# Nanobody recognition of a GIY-YIG domain protein

The target is a GIY-YIG domain-containing protein from Alphaproteobacteria, and the chain shown may be just one domain of it.

Target sequence: MDTKSSIGSDGKVQKTNIQTGRDLIKSQIPLLPQKPGVYRMLDEGGNVLYVGKAVNLKKRVVSYTKPERISQRILRMVSETRKLEIITTHTEVEALLLESNLIKQFKPRFNVLLRDDKSFAQYIFTRR

Starting nanobody sequence: QVQLVESGGGLVRTGGSLRLSCAASGSSESLIRYKWYRQAPGLQREWIATIMPGGKLGYASSVEGRFTGSRENEETVYLYLNNLEPEDTAVYYCEVMDGPLFENYWGQGTQVTVSS

In silico complex, binder last:
């Protein structure tokens, strides 16, 4: 593993990853609207880690930067996050429906891992 | 890249009806959400309707009860404009969200003109 930190590195693998993800999210906050919508978090390879919804996108994303308010699984997700994207909606109901469809489409790893803690993300509308 | 073409606009008298179409091409299989907007001269663009996968619909209060959206398939949606009023005169735009790219695409618009 080439880290180029032979002069005494600090925050190598884990600290650097957590710091990088949190700093990325913090950098987006001034650009976020105070509107309902959906967001997704992607890792370095462009894989969708998580899809979420919010009544207020800015306030929701701020919560991910407050480590005392988030679980270890969410901290892991933040540590892997390298991109944040959002889509606004006109209503909270629209955000809910859009989130549901995106989760079904991408089956993001952290929506599956976090479903018992946060949302009904794996509800399947299969009949019969 | 997704390309959208709106059609079906035209000149119609007050109280009349039109059907607008929005056709998507060059798309991935995951066109998730369509929206209709309109823009009258000198005004800001106004959201009118949202058409979700599975046919769930939302409308702005200004058109609720008069306009009806529908989704024929992944690549085609309609907007039925009924009981048209002069205030409905505008260019009507379709927007689609491509799920995989997490991006919105716009069409060129179609003109609707409602005469007294």
């Amino acid at each position: 593993m080439d880290t180029k930190s032979s002069i005494g590195s600090d925050g190598k693998v884990q600290k650097t990853n957590i710091q990088t993800g949190r700093d990325l999210i913090k950098s987006q906050i001034p650009l976020l609207p105070q509107k309902p919508g959906v967001y997704r978090m992607l890792d370095e390879g462009g894989n969708v880690l998580y899809v979420g919804k919010a009544v207020n996108l800015k306030k929701r994303v701020v919560s991910y930067t407050k480590p005392e308010r988030i679980s270890q699984r969410i901290l892991r997700m933040v540590s892997e996050t390298r991109k944040l994207e959002i889509i606004t909606t006109h209503t909270e109901v629209e955000a809910l429906l859009l989130e549901s469809n995106l989760i079904k489409q991408f089956k993001p790893r952290f929506n599956v891992l976090l479903r018992d803690d946060k949302s009904f993300a794996q509800y399947i509308f299969t009949r019969r | 890249q997704v390309q959208l073409v709106e059609s079906g606009g035209g000149l119609v008298r007050t109280g009349g009806s039109l059907r607008l179409s929005c056709a998507a091409s060059g798309s991935s299989e995951s066109l998730i959400r369509y929206k209709w907007y309109r823009q009258a001269p000198g005004l800001q663009r106004e959201w009118i309707a949202t058409i979700m996968p599975g046919g769930k619909l939302g409308y702005a209060s200004s058109v609720e009860g008069r306009f009806t959206g529908s989704r024929e398939n992944e690549e085609t949606v309609y907007l039925y404009l009924n009981n048209l009023e002069p205030e409905d005169t505008a260019v009507y735009y379709c927007e689609v969200m491509d799920g995989p790219l997490f991006e919105n695409y716009w069409g060129q618009g179609t003109q609707v003109t409602v005469s007294s």

The site spans a helical face (target E94, L97, L98, N101, L102, Q105 and F106), neighboring strands (V38, R40 and E85 to T88) and a loop (T89 and H90). Numbering runs sequentially along each chain, without an antibody scheme.

The structures and effects on binding described here are plausible estimates from structure prediction, and none has been measured. Each step makes replacements in the nanobody and is compared with the working design, the best so far.

## Step 1: G99A and N104L

In the binder's CDR3, G99 grazes target R40, L102, Q105 and F106, while N104 brushes target I87. Changing them to alanine and leucine is predicted to boost binding, and the pair enters the working design.

A99 keeps the same light contacts, but L104 now packs against I87. Leucine plausibly suits this hydrophobic neighbor better than a polar amide does, though alanine may also help by stiffening the loop.

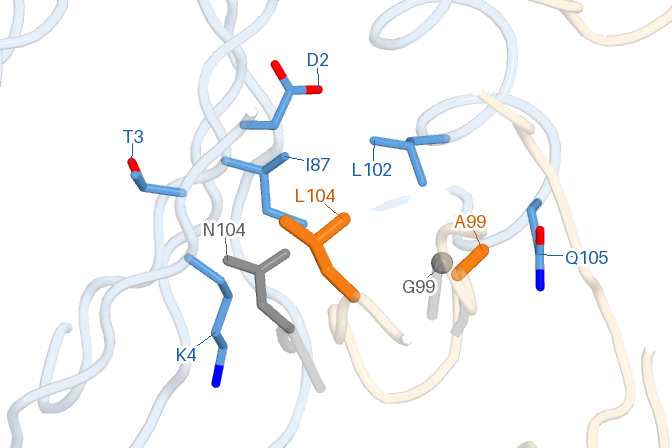
G99A and N104L near target I87, L102 and Q105, with old side chains gray, new ones orange and target residues blue. These views use one predicted model apiece and draw its polar contacts as dashes; the text follows the consensus of the predictions, so the two can differ.

## Step 2: R33K, Y59G and E103W

Binder R33, in CDR1, lies against target E94 and forms a salt bridge with it. Y59 in CDR2 has no stable contact, and E103 in CDR3 skims target I87. The variant is far inferior by the score and is discarded.

It has no reliable pose. Lysine keeps the charge but lacks arginine's broad hydrogen-bonding group, which may matter, although the other replacements could equally be responsible.

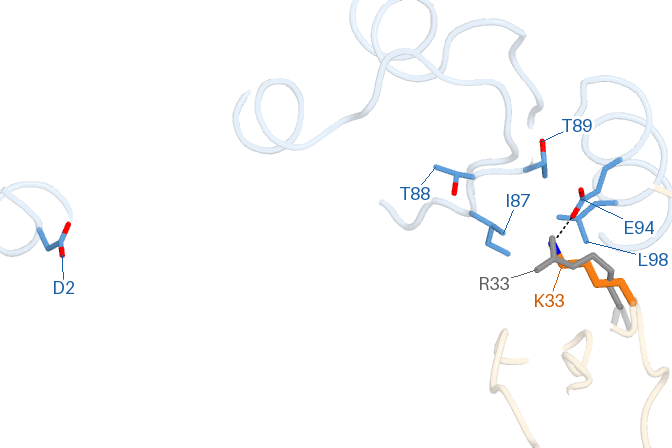
R33K with target T88, E94 and L98.

## Step 3: P100D and F102L

In CDR3, the backbone of P100 hydrogen-bonds to target R40. Binder F102 nestles among target V38, Y39, R40, E85, I86, I87 and L102. These replacements are predicted to diminish binding greatly, and neither is kept.

The model finds no convincing placement. Leucine may underfill the space the ring occupies, but its effect cannot be separated from the aspartate's.

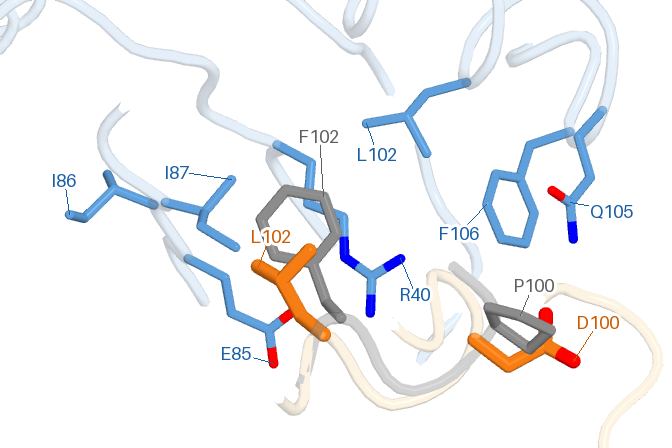
P100D and F102L with target R40, I87, L102 and Q105.

## Step 4: K56G and L57T

Neither of these CDR2 residues steadily touches the target in the working design. The variant is inferior by the score, so both original residues stay.

The new residues make no lasting contact either, leaving the loss unexplained by the interface.

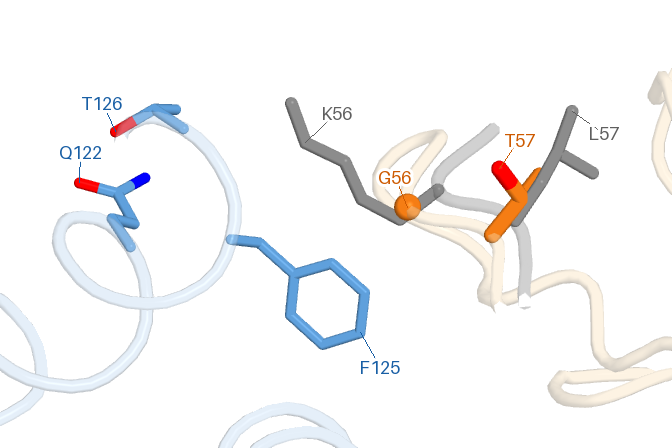
K56G and L57T with target Q122, F125 and T126.

## Step 5: T50G and E95D

Binder T50, in CDR2, lightly touches target E94, while E95 in CDR3 has no regular partner on the target. Predicted binding diminishes sharply, and the pair is dropped.

No dependable pose emerges. So little direct contact is at stake that lost support for the binder's loops is a possible cause.

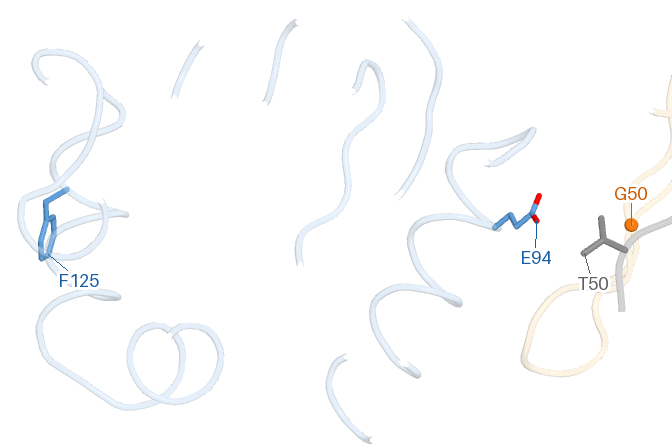
T50G with target E94 and F125.

## Step 6: L57G and L104F

Binder L57 makes no steady target contact, whereas L104 rests on target I87. By the score this combination is much inferior, and the working design stands.

Its placement is uncertain. The aromatic ring may be too bulky beside I87, or glycine may loosen CDR2.

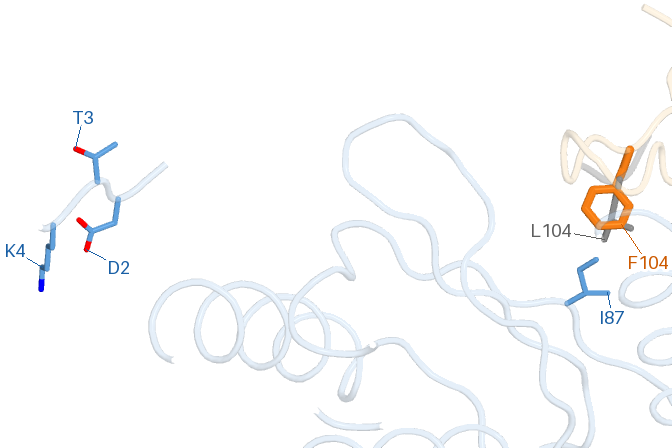
L104F with target I87, D2, T3 and K4.

## Step 7: K35Y

Binder K35, in CDR1, forms a salt bridge with target E94. Tyrosine here is predicted to diminish binding severely and is rejected.

The complex no longer settles into a trustworthy pose, and this time a single replacement is responsible. Tyrosine removes a positive charge beside the glutamate and puts a rigid ring in place of a flexible chain, so both charge and fit probably suffer.

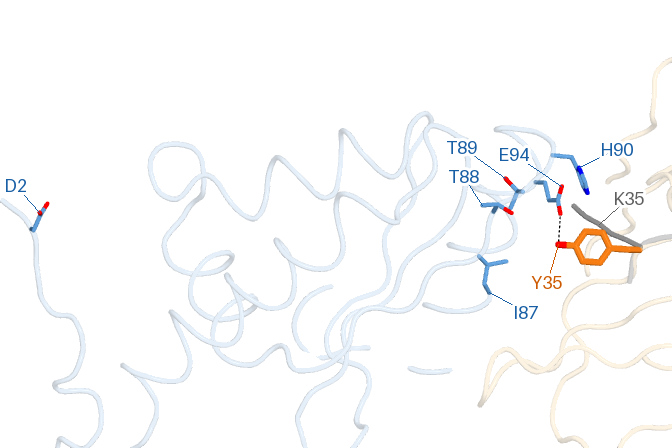
K35Y with target T88, H90 and E94.

## Step 8: E95S, A99L and L104M

Within CDR3, E95 has no stable target contact, A99 grazes target R40, L102, Q105 and F106, and L104 packs against target I87. The trio is inferior by the score and goes no further.

The pose is again doubtful. Leucine might crowd the space around position 99, but no individual cause can be identified.

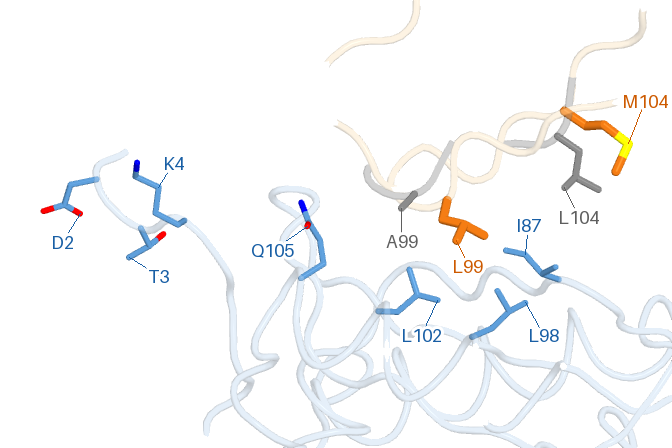
A99L and L104M with target I87, L102 and Q105.

## Step 9: P100E

Binder P100 engages target R40 through a backbone hydrogen bond. Glutamate in its place is predicted to boost binding and joins the working design.

E100 preserves that bond and adds one to target Q105. Elsewhere, binder R33 gains packing on target L98, while binder S30 loses its hydrogen bond to Q105. The long polar side chain probably helps by reaching a partner that proline cannot hydrogen-bond with, though greater loop freedom may contribute.

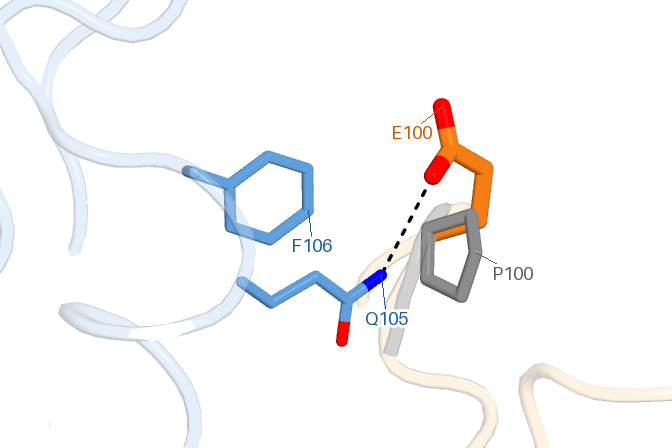
P100E with target Q105 and F106.

## Step 10: K35L, T50L and L104F

Binder K35 now hydrogen-bonds to target H90 as well as pairing with E94. T50 brushes the same glutamate, and L104 leans on target I87. The variant proves far inferior by the score and is set aside.

No credible pose is found. Leucine, like tyrosine, cannot supply the salt bridge at position 35, which fits the loss without clearing the other two replacements.

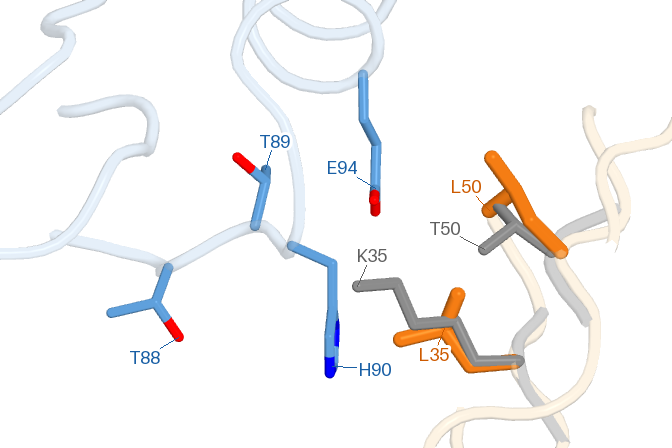
K35L and T50L, laid onto the earlier design's pose, with target H90 and E94.

## Step 11: E100D, F102E and L104G

Binder E100 hydrogen-bonds to target R40 and Q105, F102 sits between the target's strands and helix, and L104 covers target I87. Together the replacements greatly diminish predicted binding, so none is retained.

The binder cannot be placed with confidence. Likely costs include a shorter reach toward Q105, a charge in a largely hydrophobic pocket and the loss of a side chain against I87.

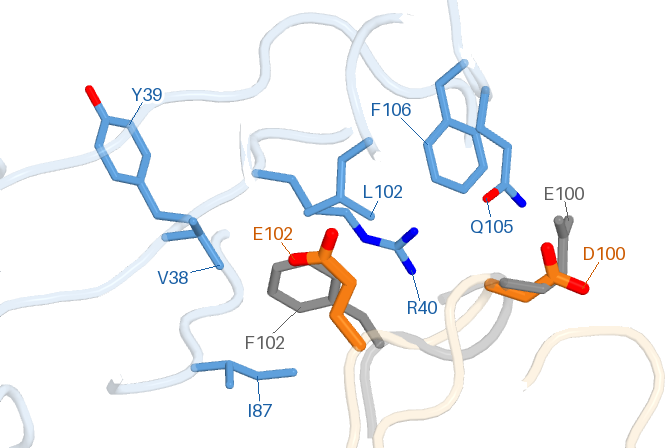
E100D and F102E, laid onto the earlier design's pose, with target R40, I87, L102 and Q105.

## Step 12: T50K, P53Q and F102H

In CDR2, T50 and P53 just reach target E94 and N101 respectively, while F102 fills its pocket beside target I87 and L102. The result is much inferior by the score, leaving the working design unchanged.

The pose is unresolved. Histidine is aromatic but smaller and more polar than phenylalanine, and may fit poorly. The CDR2 replacements could also be disruptive.

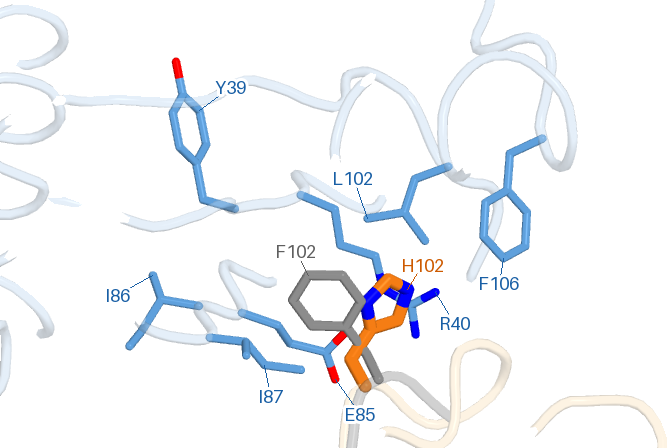
F102H, laid onto the earlier design's pose, with target R40, I87 and L102.

## Step 13: F102L and E103L

Binder F102 packs against the target's strands and L102, while its neighbor E103 only skims target I87. Leucine at both positions is predicted to diminish binding steeply and is not adopted.

No firm pose results. F102L has now fared badly with different partners, suggesting that hydrophobicity alone is insufficient here.

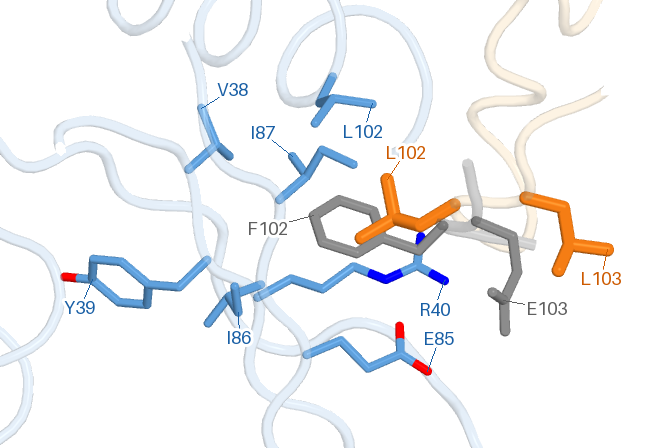
F102L and E103L with target V38, R40, I87 and L102.

## Step 14: P53N and F102I

Binder P53 touches target N101 lightly, and F102 spans the pocket from target V38 to L102. This pair ranks far inferior by the score and is abandoned.

The placement is once more unreliable. Branched isoleucine probably cannot reproduce a flat ring's packing, although losing proline may also reshape CDR2.

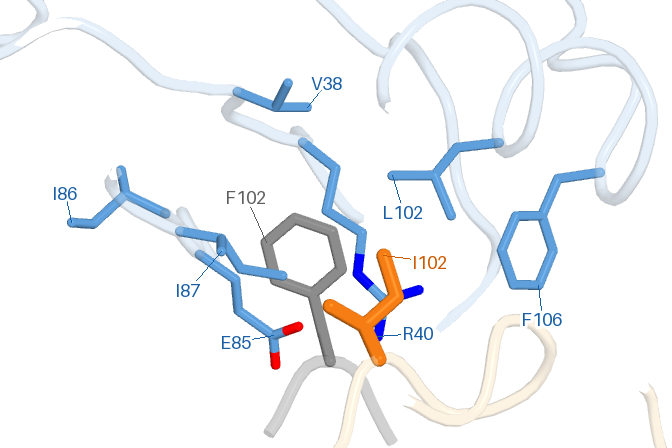
F102I with target V38, R40, I87 and L102.

## Step 15: M52L, M97L and L101S

Binder M52, in CDR2, packs on target L97 and L98. In CDR3, M97 lies against target I87, L98 and L102, and L101 grazes target R40. The combination is predicted to boost binding, and all three pass into the working design.

Binder L52 retains target L97, binder L97 retains target I87 and L98, and S101 lightly touches target R40 and E85. F102 loses its packing on target V38 and Y39, so added contact does not explain the gain. Leucine may pay less than flexible methionine to be held still, and serine may suit the charged surroundings better.

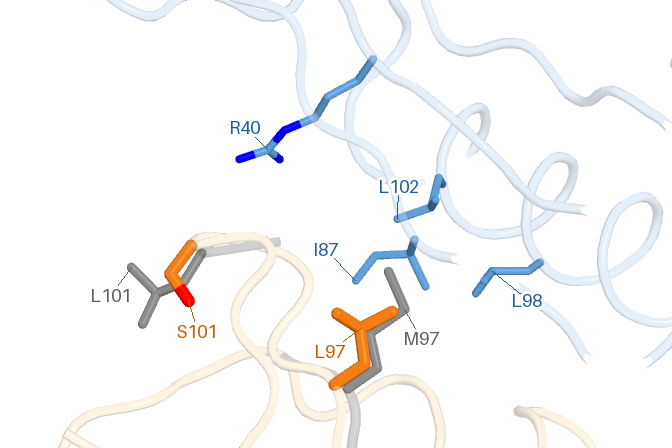
M97L and L101S with target R40, I87, L98 and L102.

## Step 16: I32V and G54D

Binder I32, in CDR1, packs against target L98, N101 and L102, while G54 in CDR2 has no steady contact. The variant is inferior by the score and is not carried forward.

V32 reaches only L98, and D54 finds no lasting partner. The shorter valine probably covers the helix less well, though the aspartate may carry its own cost.

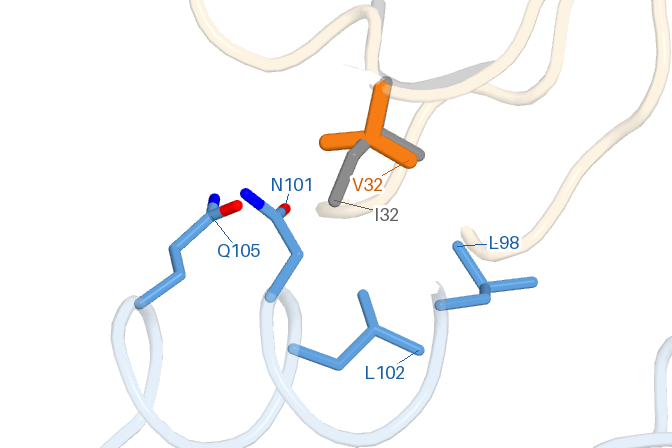
I32V with target L98, N101, L102 and Q105.

## The final design

The best design comes from step 15 and carries M52L, M97L, G99A, P100E, L101S and N104L. It is far superior to the start by the score, and its interface is confidently predicted.

Final nanobody sequence: QVQLVESGGGLVRTGGSLRLSCAASGSSESLIRYKWYRQAPGLQREWIATILPGGKLGYASSVEGRFTGSRENEETVYLYLNNLEPEDTAVYYCEVLDAESFELYWGQGTQVTVSS

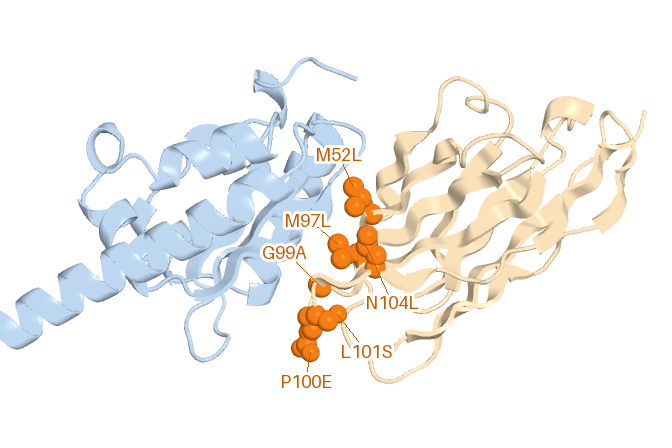
The final complex, with the target pale blue, the binder pale orange and side chains that differ from the start as orange spheres.

## What this target wants from a binder

The predictions favor positive charge facing target E94, supplied by binder R33 and K35, with direct evidence strongest for K35. They also favor phenylalanine at binder 102, packed against target R40, E85, I86, I87 and L102. Every variant lacking it fares far worse, although each carries other replacements too.

Around these anchors, the favored side chains are aliphatic: binder I32 and L52 on the helix, binder L97 across target I87 and L98, and binder L104 on I87. Framework W47 rests on target H90.

At the polar edge, the backbones of binder A99 and E100 hydrogen-bond to target R40. Glutamate is favored over proline at 100, though in the final model it is binder S30 that bonds to target Q105.

The predictions argue against neutral residues at binder 35 and smaller or polar ones at 102. More tentatively, they discourage shortening I32, placing a ring at 104 or introducing glycine into CDR2, even where it makes little contact with the target.